Substitutions in a nanobody designed against a tail assembly chaperone

Our target is a tail assembly chaperone, with this sequence: MAVQRYGFIFKAPGMQFLTHNGRLESDTFAATLCGVAGVEEAVLVAQELLTRHVQLIELCGAFSEAEVEQVRAAIDDRIPVAAVHYSAETRQRLQQLSD

Our binder is a nanobody, and it starts out like this: EVQLVESGGGVVQPGGSLRLSCAASGFTFSDYNMHWVRQAPGKGPEWVSSISRFGPWTLYADSVKGRFTISRDNSKNTLYLQMNSLRPEDTALYYCARTKPGSFSYPFDIDGFDYSSQGTLVTVSS

Both chains are numbered sequentially, so these are not standard antibody positions. Every structure and outcome here is a model's prediction, and none is an experimental measurement.

Let's look at the site. The target offers a loop from G14 to H20, which includes the hydrophobic F17 and L18, and a helical surface from E40 to R52. Binder residues W57 and L59 touch both, N33 and S52 lie against the loop, and the nanobody's long third binding loop reaches target Q16 and the start of the helix. Each trial makes one substitution in the best design so far, which we call the baseline.

We begin with F104->N, at a phenylalanine that only grazes target G14 and Q16. This is likely an improvement, and it becomes the baseline. The backbone of N104 now hydrogen-bonds to target Q16. Since that bond comes from the main chain, the polar side chain may help indirectly, by letting the binder's loop settle differently.

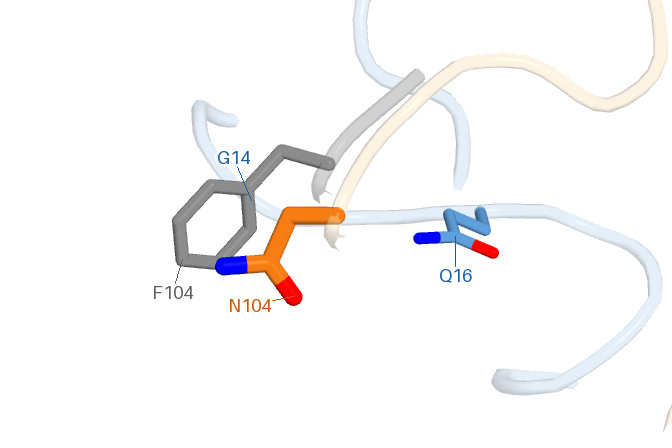
F104->N near target G14 and Q16, with the old side chain in gray, the new one in orange and target residues in blue. Dashes in these pictures mark polar contacts in a single prediction; the discussion ignores those that don't recur across predictions.

Next is T58->Y, where the threonine hydrogen-bonds to target E48. In the modelled complex, this is an affinity-reducing change, so T58 stays. The tyrosine rests against E48 without the bond, and a ring is probably poor compensation for a well-placed hydroxyl beside a carboxylate.

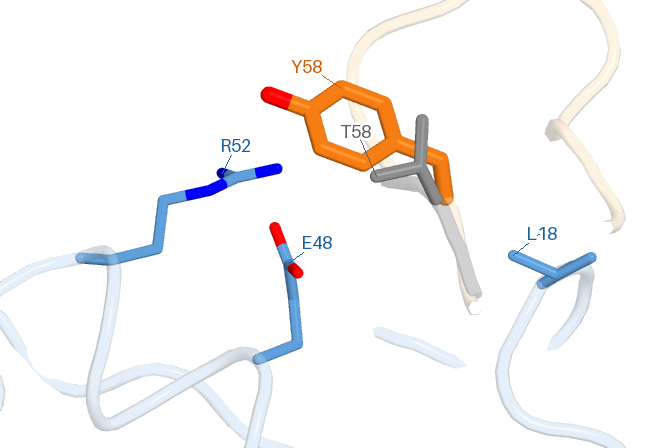
T58->Y, with target L18, E48 and R52.

Now take S105->T. The serine bonds through its backbone to target Q16. Predicted affinity is maintained, and the baseline stands. Threonine keeps that bond, as we might expect of a similar residue at a main-chain contact. Binder Y106 also regains a hydrogen bond to the backbone of target G38, present in the starting design, with no evident benefit.

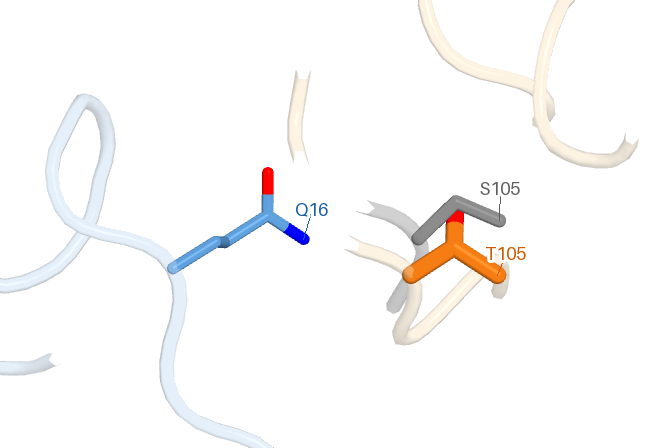
S105->T beside target Q16.

N33->Y replaces an asparagine that lies against target L18 and hydrogen-bonds to T19. The model suggests that this leaves affinity far lower than before, and we keep N33. The variant has no reliable placement on the target. Plausibly, tyrosine is too large for the space and cannot reproduce the bond.

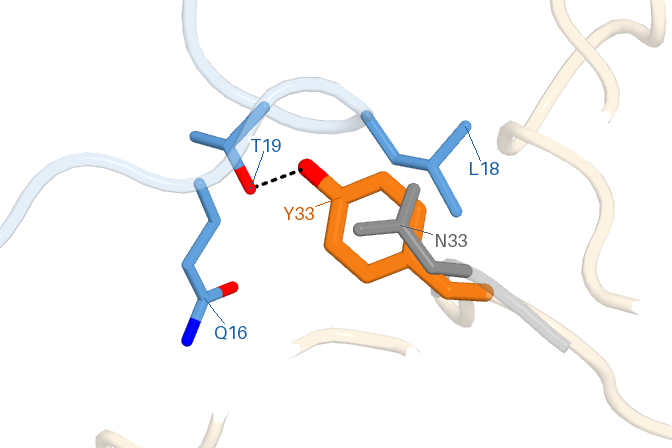
N33->Y, with target Q16, L18 and T19.

With N104->Y, we return to the asparagine whose backbone bonds to target Q16. This is likely a wash, so N104 remains. Tyrosine preserves the bond and adds contact with target G14. A ring is therefore tolerated here, and what seems to matter is the bond that asparagine and tyrosine share and phenylalanine lacks.

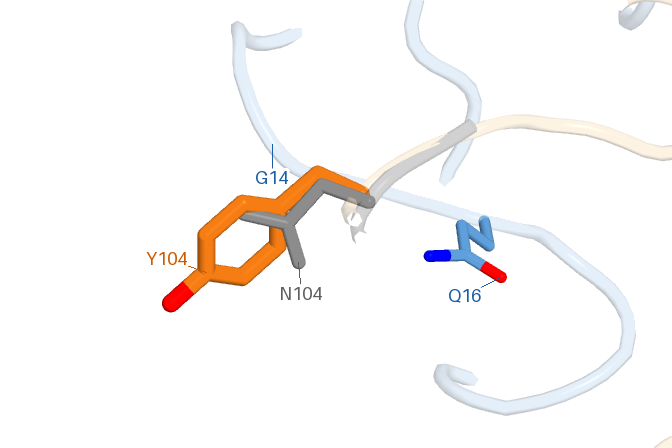
N104->Y beside target G14 and Q16.

S50->F changes a serine that just brushes target L18. For the complex, this is predicted to be a strongly affinity-reducing change, and we set it aside. The model cannot settle on a binding arrangement. A small residue with little contact may still sit where there is no room for a phenyl ring.

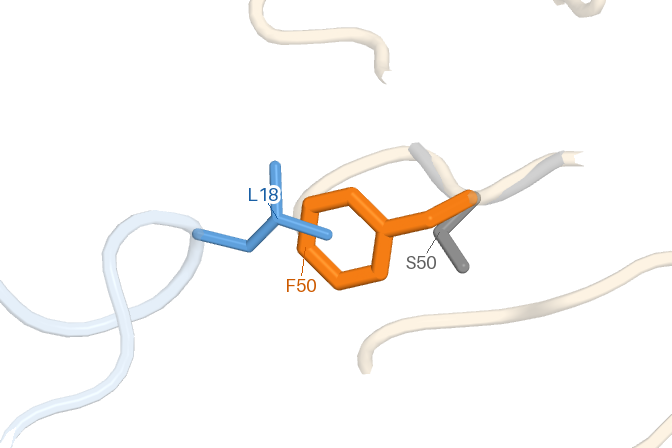
S50->F near target L18, with the variant laid onto the earlier design's pose.

In the next trial, Y106->H, the baseline's tyrosine rests against target A37. Computed affinity holds steady, and the baseline is unchanged. Histidine touches the same alanine, which suggests that either ring can supply this modest contact.

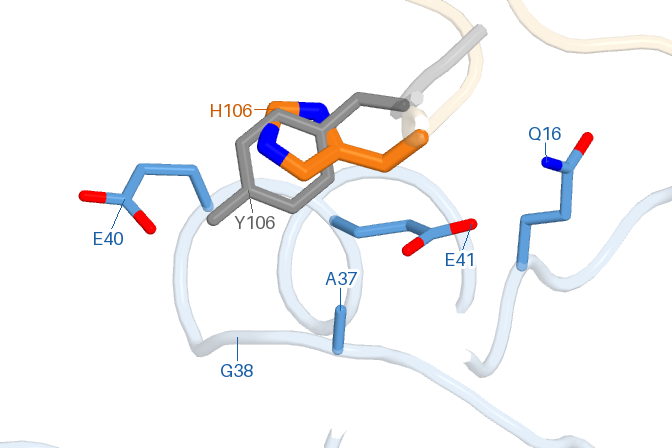
Y106->H among target Q16, A37, G38, E40 and E41.

Consider F108->R. The phenylalanine lies across target E40, E41 and L44. The model puts affinity lower than before, so F108 stays. Despite the nearby acids, the arginine variant yields no dependable pose. The ring probably covers the leucine and the nonpolar stems of the glutamates, a job that a flexible, charged side chain does poorly.

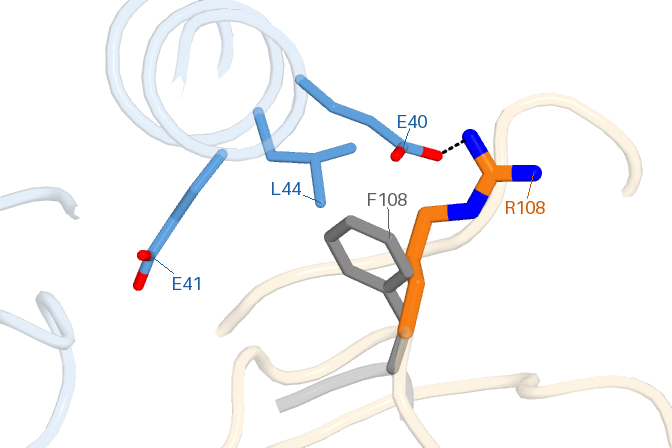
F108->R, with target E40, E41 and L44.

F108->N puts a small amide in place of that same ring on target E40, E41 and L44. This is likely a setback, and we again keep phenylalanine. Asparagine reaches only the leucine. Taken with the arginine result, this points to a need for broad hydrophobic coverage of the helix.

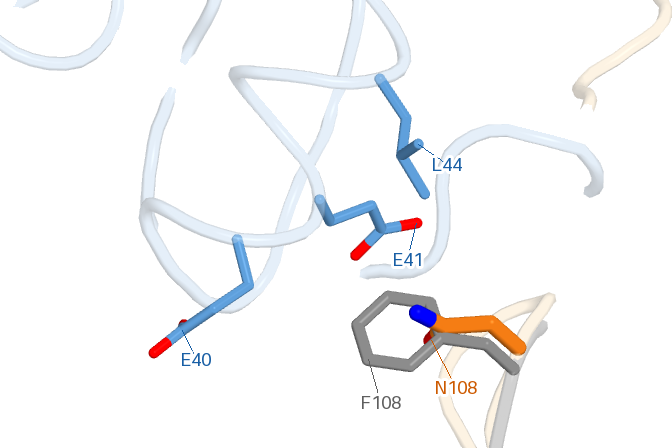
F108->N against target E40, E41 and L44.

I51->E alters an isoleucine that makes only glancing contact with target L18. The variant is modelled as affinity-reducing and is not carried forward. Glutamate makes the same faint contact, so the interface doesn't explain the result. This position usually faces into the nanobody fold, where a charge could be disruptive.

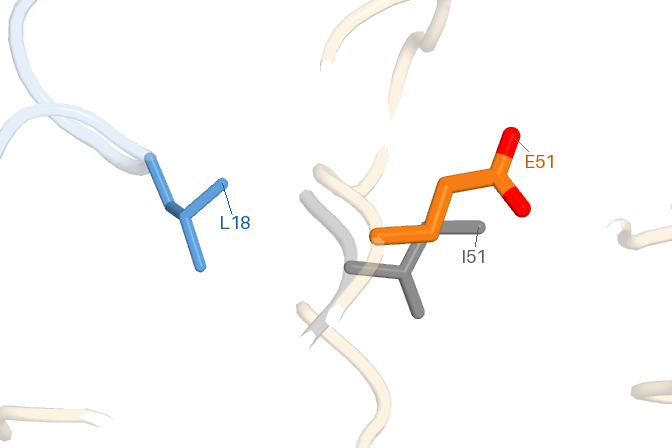
I51->E near target L18.

S103->G removes the side chain of a serine whose backbone bonds to target Q16. Relative to the baseline, expected affinity is maintained, and S103 stays. Glycine makes no consistent contact with the target, so this particular bond appears dispensable.

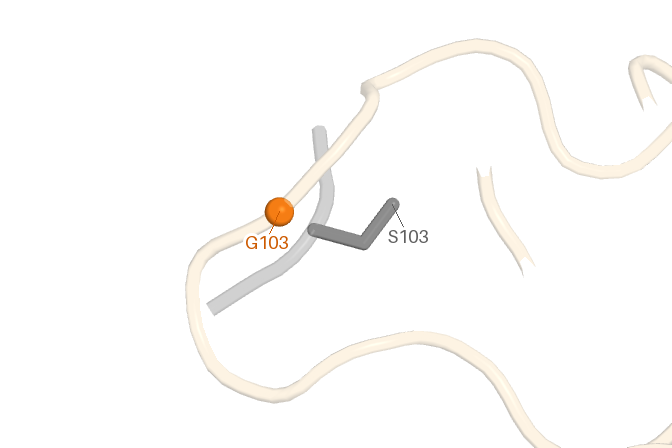
S103->G, with no target residue close enough to be drawn.

Then comes S52->Y, at a binder serine that sits against target L18. The model suggests that affinity ends up far lower, and we retain serine. No trustworthy pose emerges. As at binder positions 33 and 50, the likely trouble is a large ring crowding the space around that leucine.

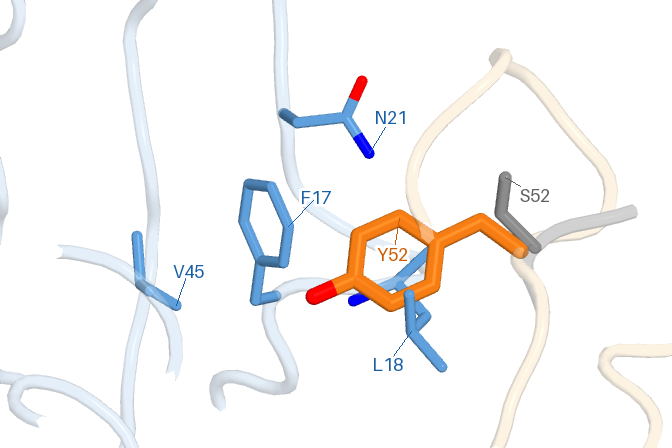
S52->Y laid onto the earlier design's pose, with target F17, L18, N21 and V45.

Y106->A trims the tyrosine on target A37 down to a methyl group. This is likely an improvement, and A106 joins N104 in the baseline. Alanine itself only skims target Q16 and E41, but binder N104 now lies against target G14 and hydrogen-bonds to its backbone. Removing the ring may let the loop seat more closely, which histidine, still a ring, would not allow.

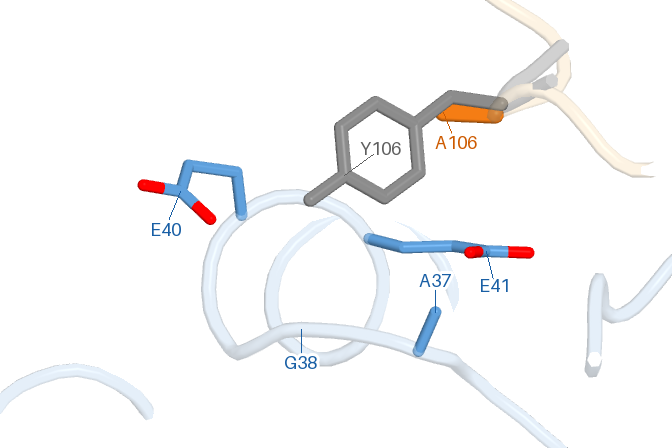
Y106->A, with target A37, G38, E40 and E41.

L59->I exchanges one isomer for another at a leucine touching target F17, L18 and L44. In the predicted complex, the change reduces affinity, so L59 stays. Isoleucine keeps only the contact with L44. With its branch nearer the backbone, it seems to lack the shape to span the target's helix and loop.

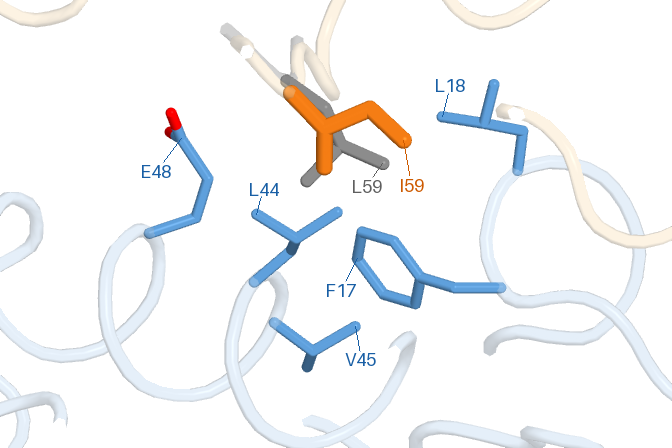
L59->I among target F17, L18, L44, V45 and E48.

S105->T now comes up with A106 next door, and with the serine's backbone still bonded to target Q16. Predicted affinity is about the same, and we keep the baseline. Threonine retains the bond, although binder N104 loses its own to target G14. That G14 bond alone is therefore unlikely to explain the benefit of A106.

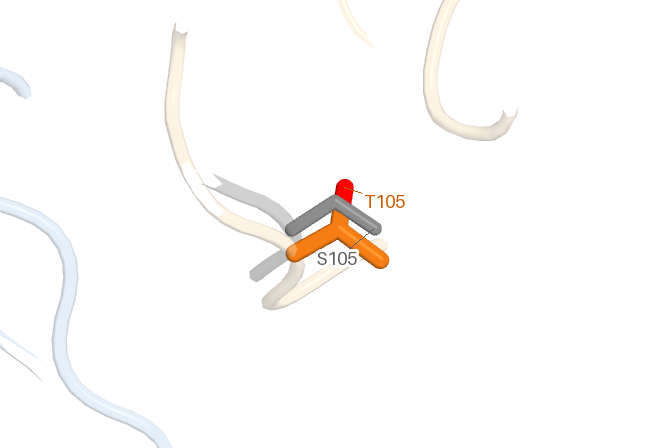
S105->T, with no target residue near enough to appear.

S105->W places a much larger residue at that same backbone contact with target Q16. According to the model, this leaves affinity lower, and serine remains. Tryptophan hardly reaches Q16, binder P107 loses its contact with that residue, and binder N104 loses its bond to target G14. Where threonine fits, the bulky indole probably displaces the surrounding loop.

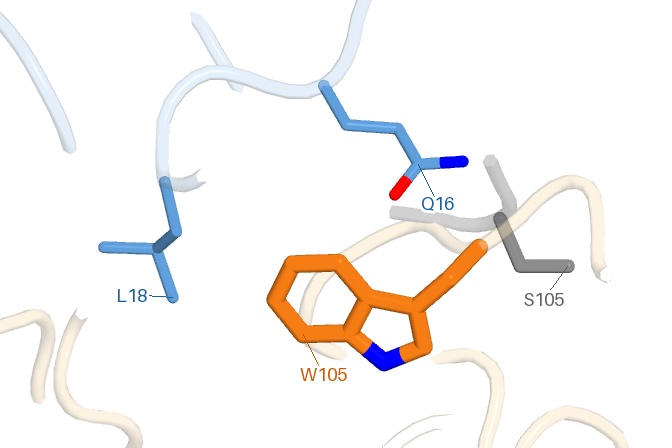
S105->W beside target Q16 and L18.

P56->D replaces a proline whose backbone hydrogen-bonds to target R52. This is likely an improvement, and D56 enters the baseline. Aspartate makes the same bond, so the contacts don't account for the gain. Its negative charge may complement the arginine, or the loop may relax without proline's constraint.

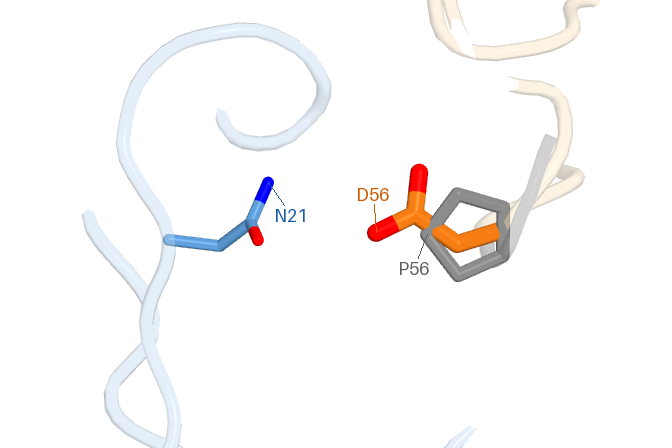
P56->D, with target N21.

L59->I returns with D56 in place, and the leucine again starts out touching target F17, L18 and L44. The substitution is computed to be affinity-reducing, and we keep leucine. Once more, isoleucine holds the helix and loses both loop contacts, which supports the idea that shape matters here as well as hydrophobicity.

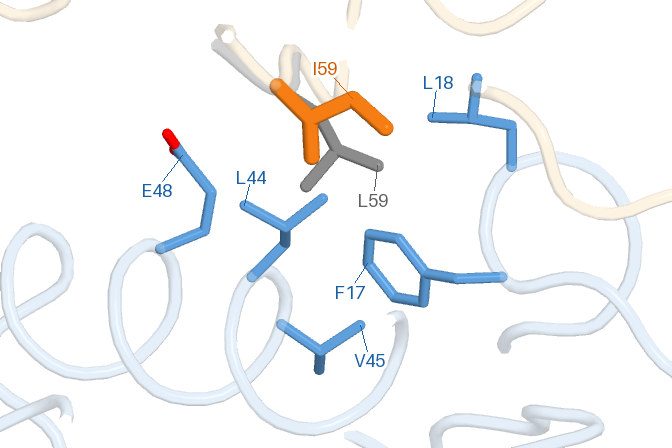
L59->I, shown with target F17, L18, L44, V45 and E48.

W57->K changes a tryptophan that touches target F17, T32, E48, L49 and R52. Against the baseline, predicted affinity decreases, so W57 stays. The binder adopts a different pose, with lysine against target E40 and L44. The broad indole probably anchors the original orientation in a way that a slender, charged chain cannot.

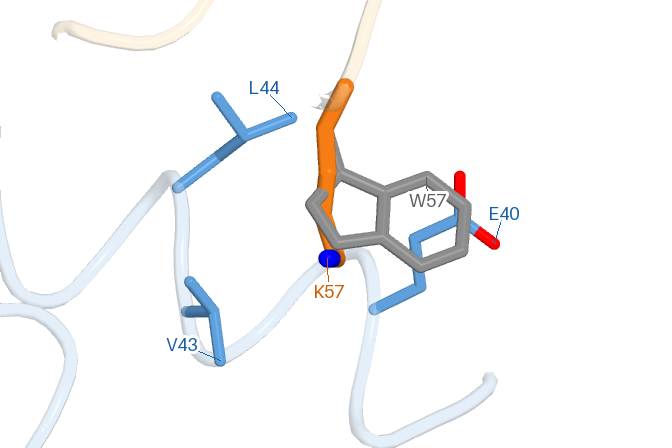
W57->K, with the old binder laid onto the new pose and target E40, V43 and L44 drawn.

The best design overall thus carries F104->N/Y106->A/P56->D. It is predicted to bind far better than the start, and its interface is modelled with confidence.

Here is its sequence: EVQLVESGGGVVQPGGSLRLSCAASGFTFSDYNMHWVRQAPGKGPEWVSSISRFGDWTLYADSVKGRFTISRDNSKNTLYLQMNSLRPEDTALYYCARTKPGSNSAPFDIDGFDYSSQGTLVTVSS

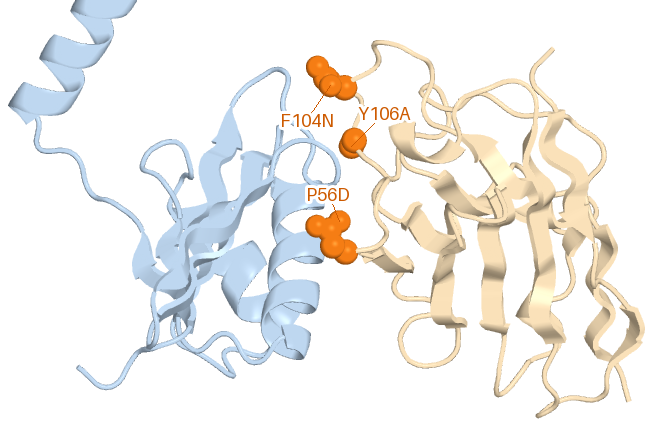
The whole final complex, with the target in pale blue, the binder in pale orange and the side chains that differ from the start as orange spheres.

So what does this target want from a binder? The predictions favor a well-fitted hydrophobic center: tryptophan at binder position 57 and leucine at 59 to bridge the target's loop and helix, and phenylalanine at 108 across target E40, E41 and L44. Around target L18, they favor compact binder residues, namely N33, S50 and S52. Toward the far end of the helix, they prefer T58 bonding to target E48, and aspartate over proline at 56. Binder W47 on target L44 and binder K65 bonding to target Q47 also belong to the interface, though neither is varied here.

In the third binding loop, the predictions favor asparagine at 104, with tyrosine comparable where it is tried, a small serine or threonine at 105, and alanine at 106. In the best design, this loop meets target G14 and Q16, with binder P107 against target Q16, L18 and E41. The changes to avoid, on these predictions, are large rings at binder positions 33, 50 and 52 above all, and also at 58 and 105, along with isoleucine at 59 and the charged or polar replacements tried at 51, 57 and 108.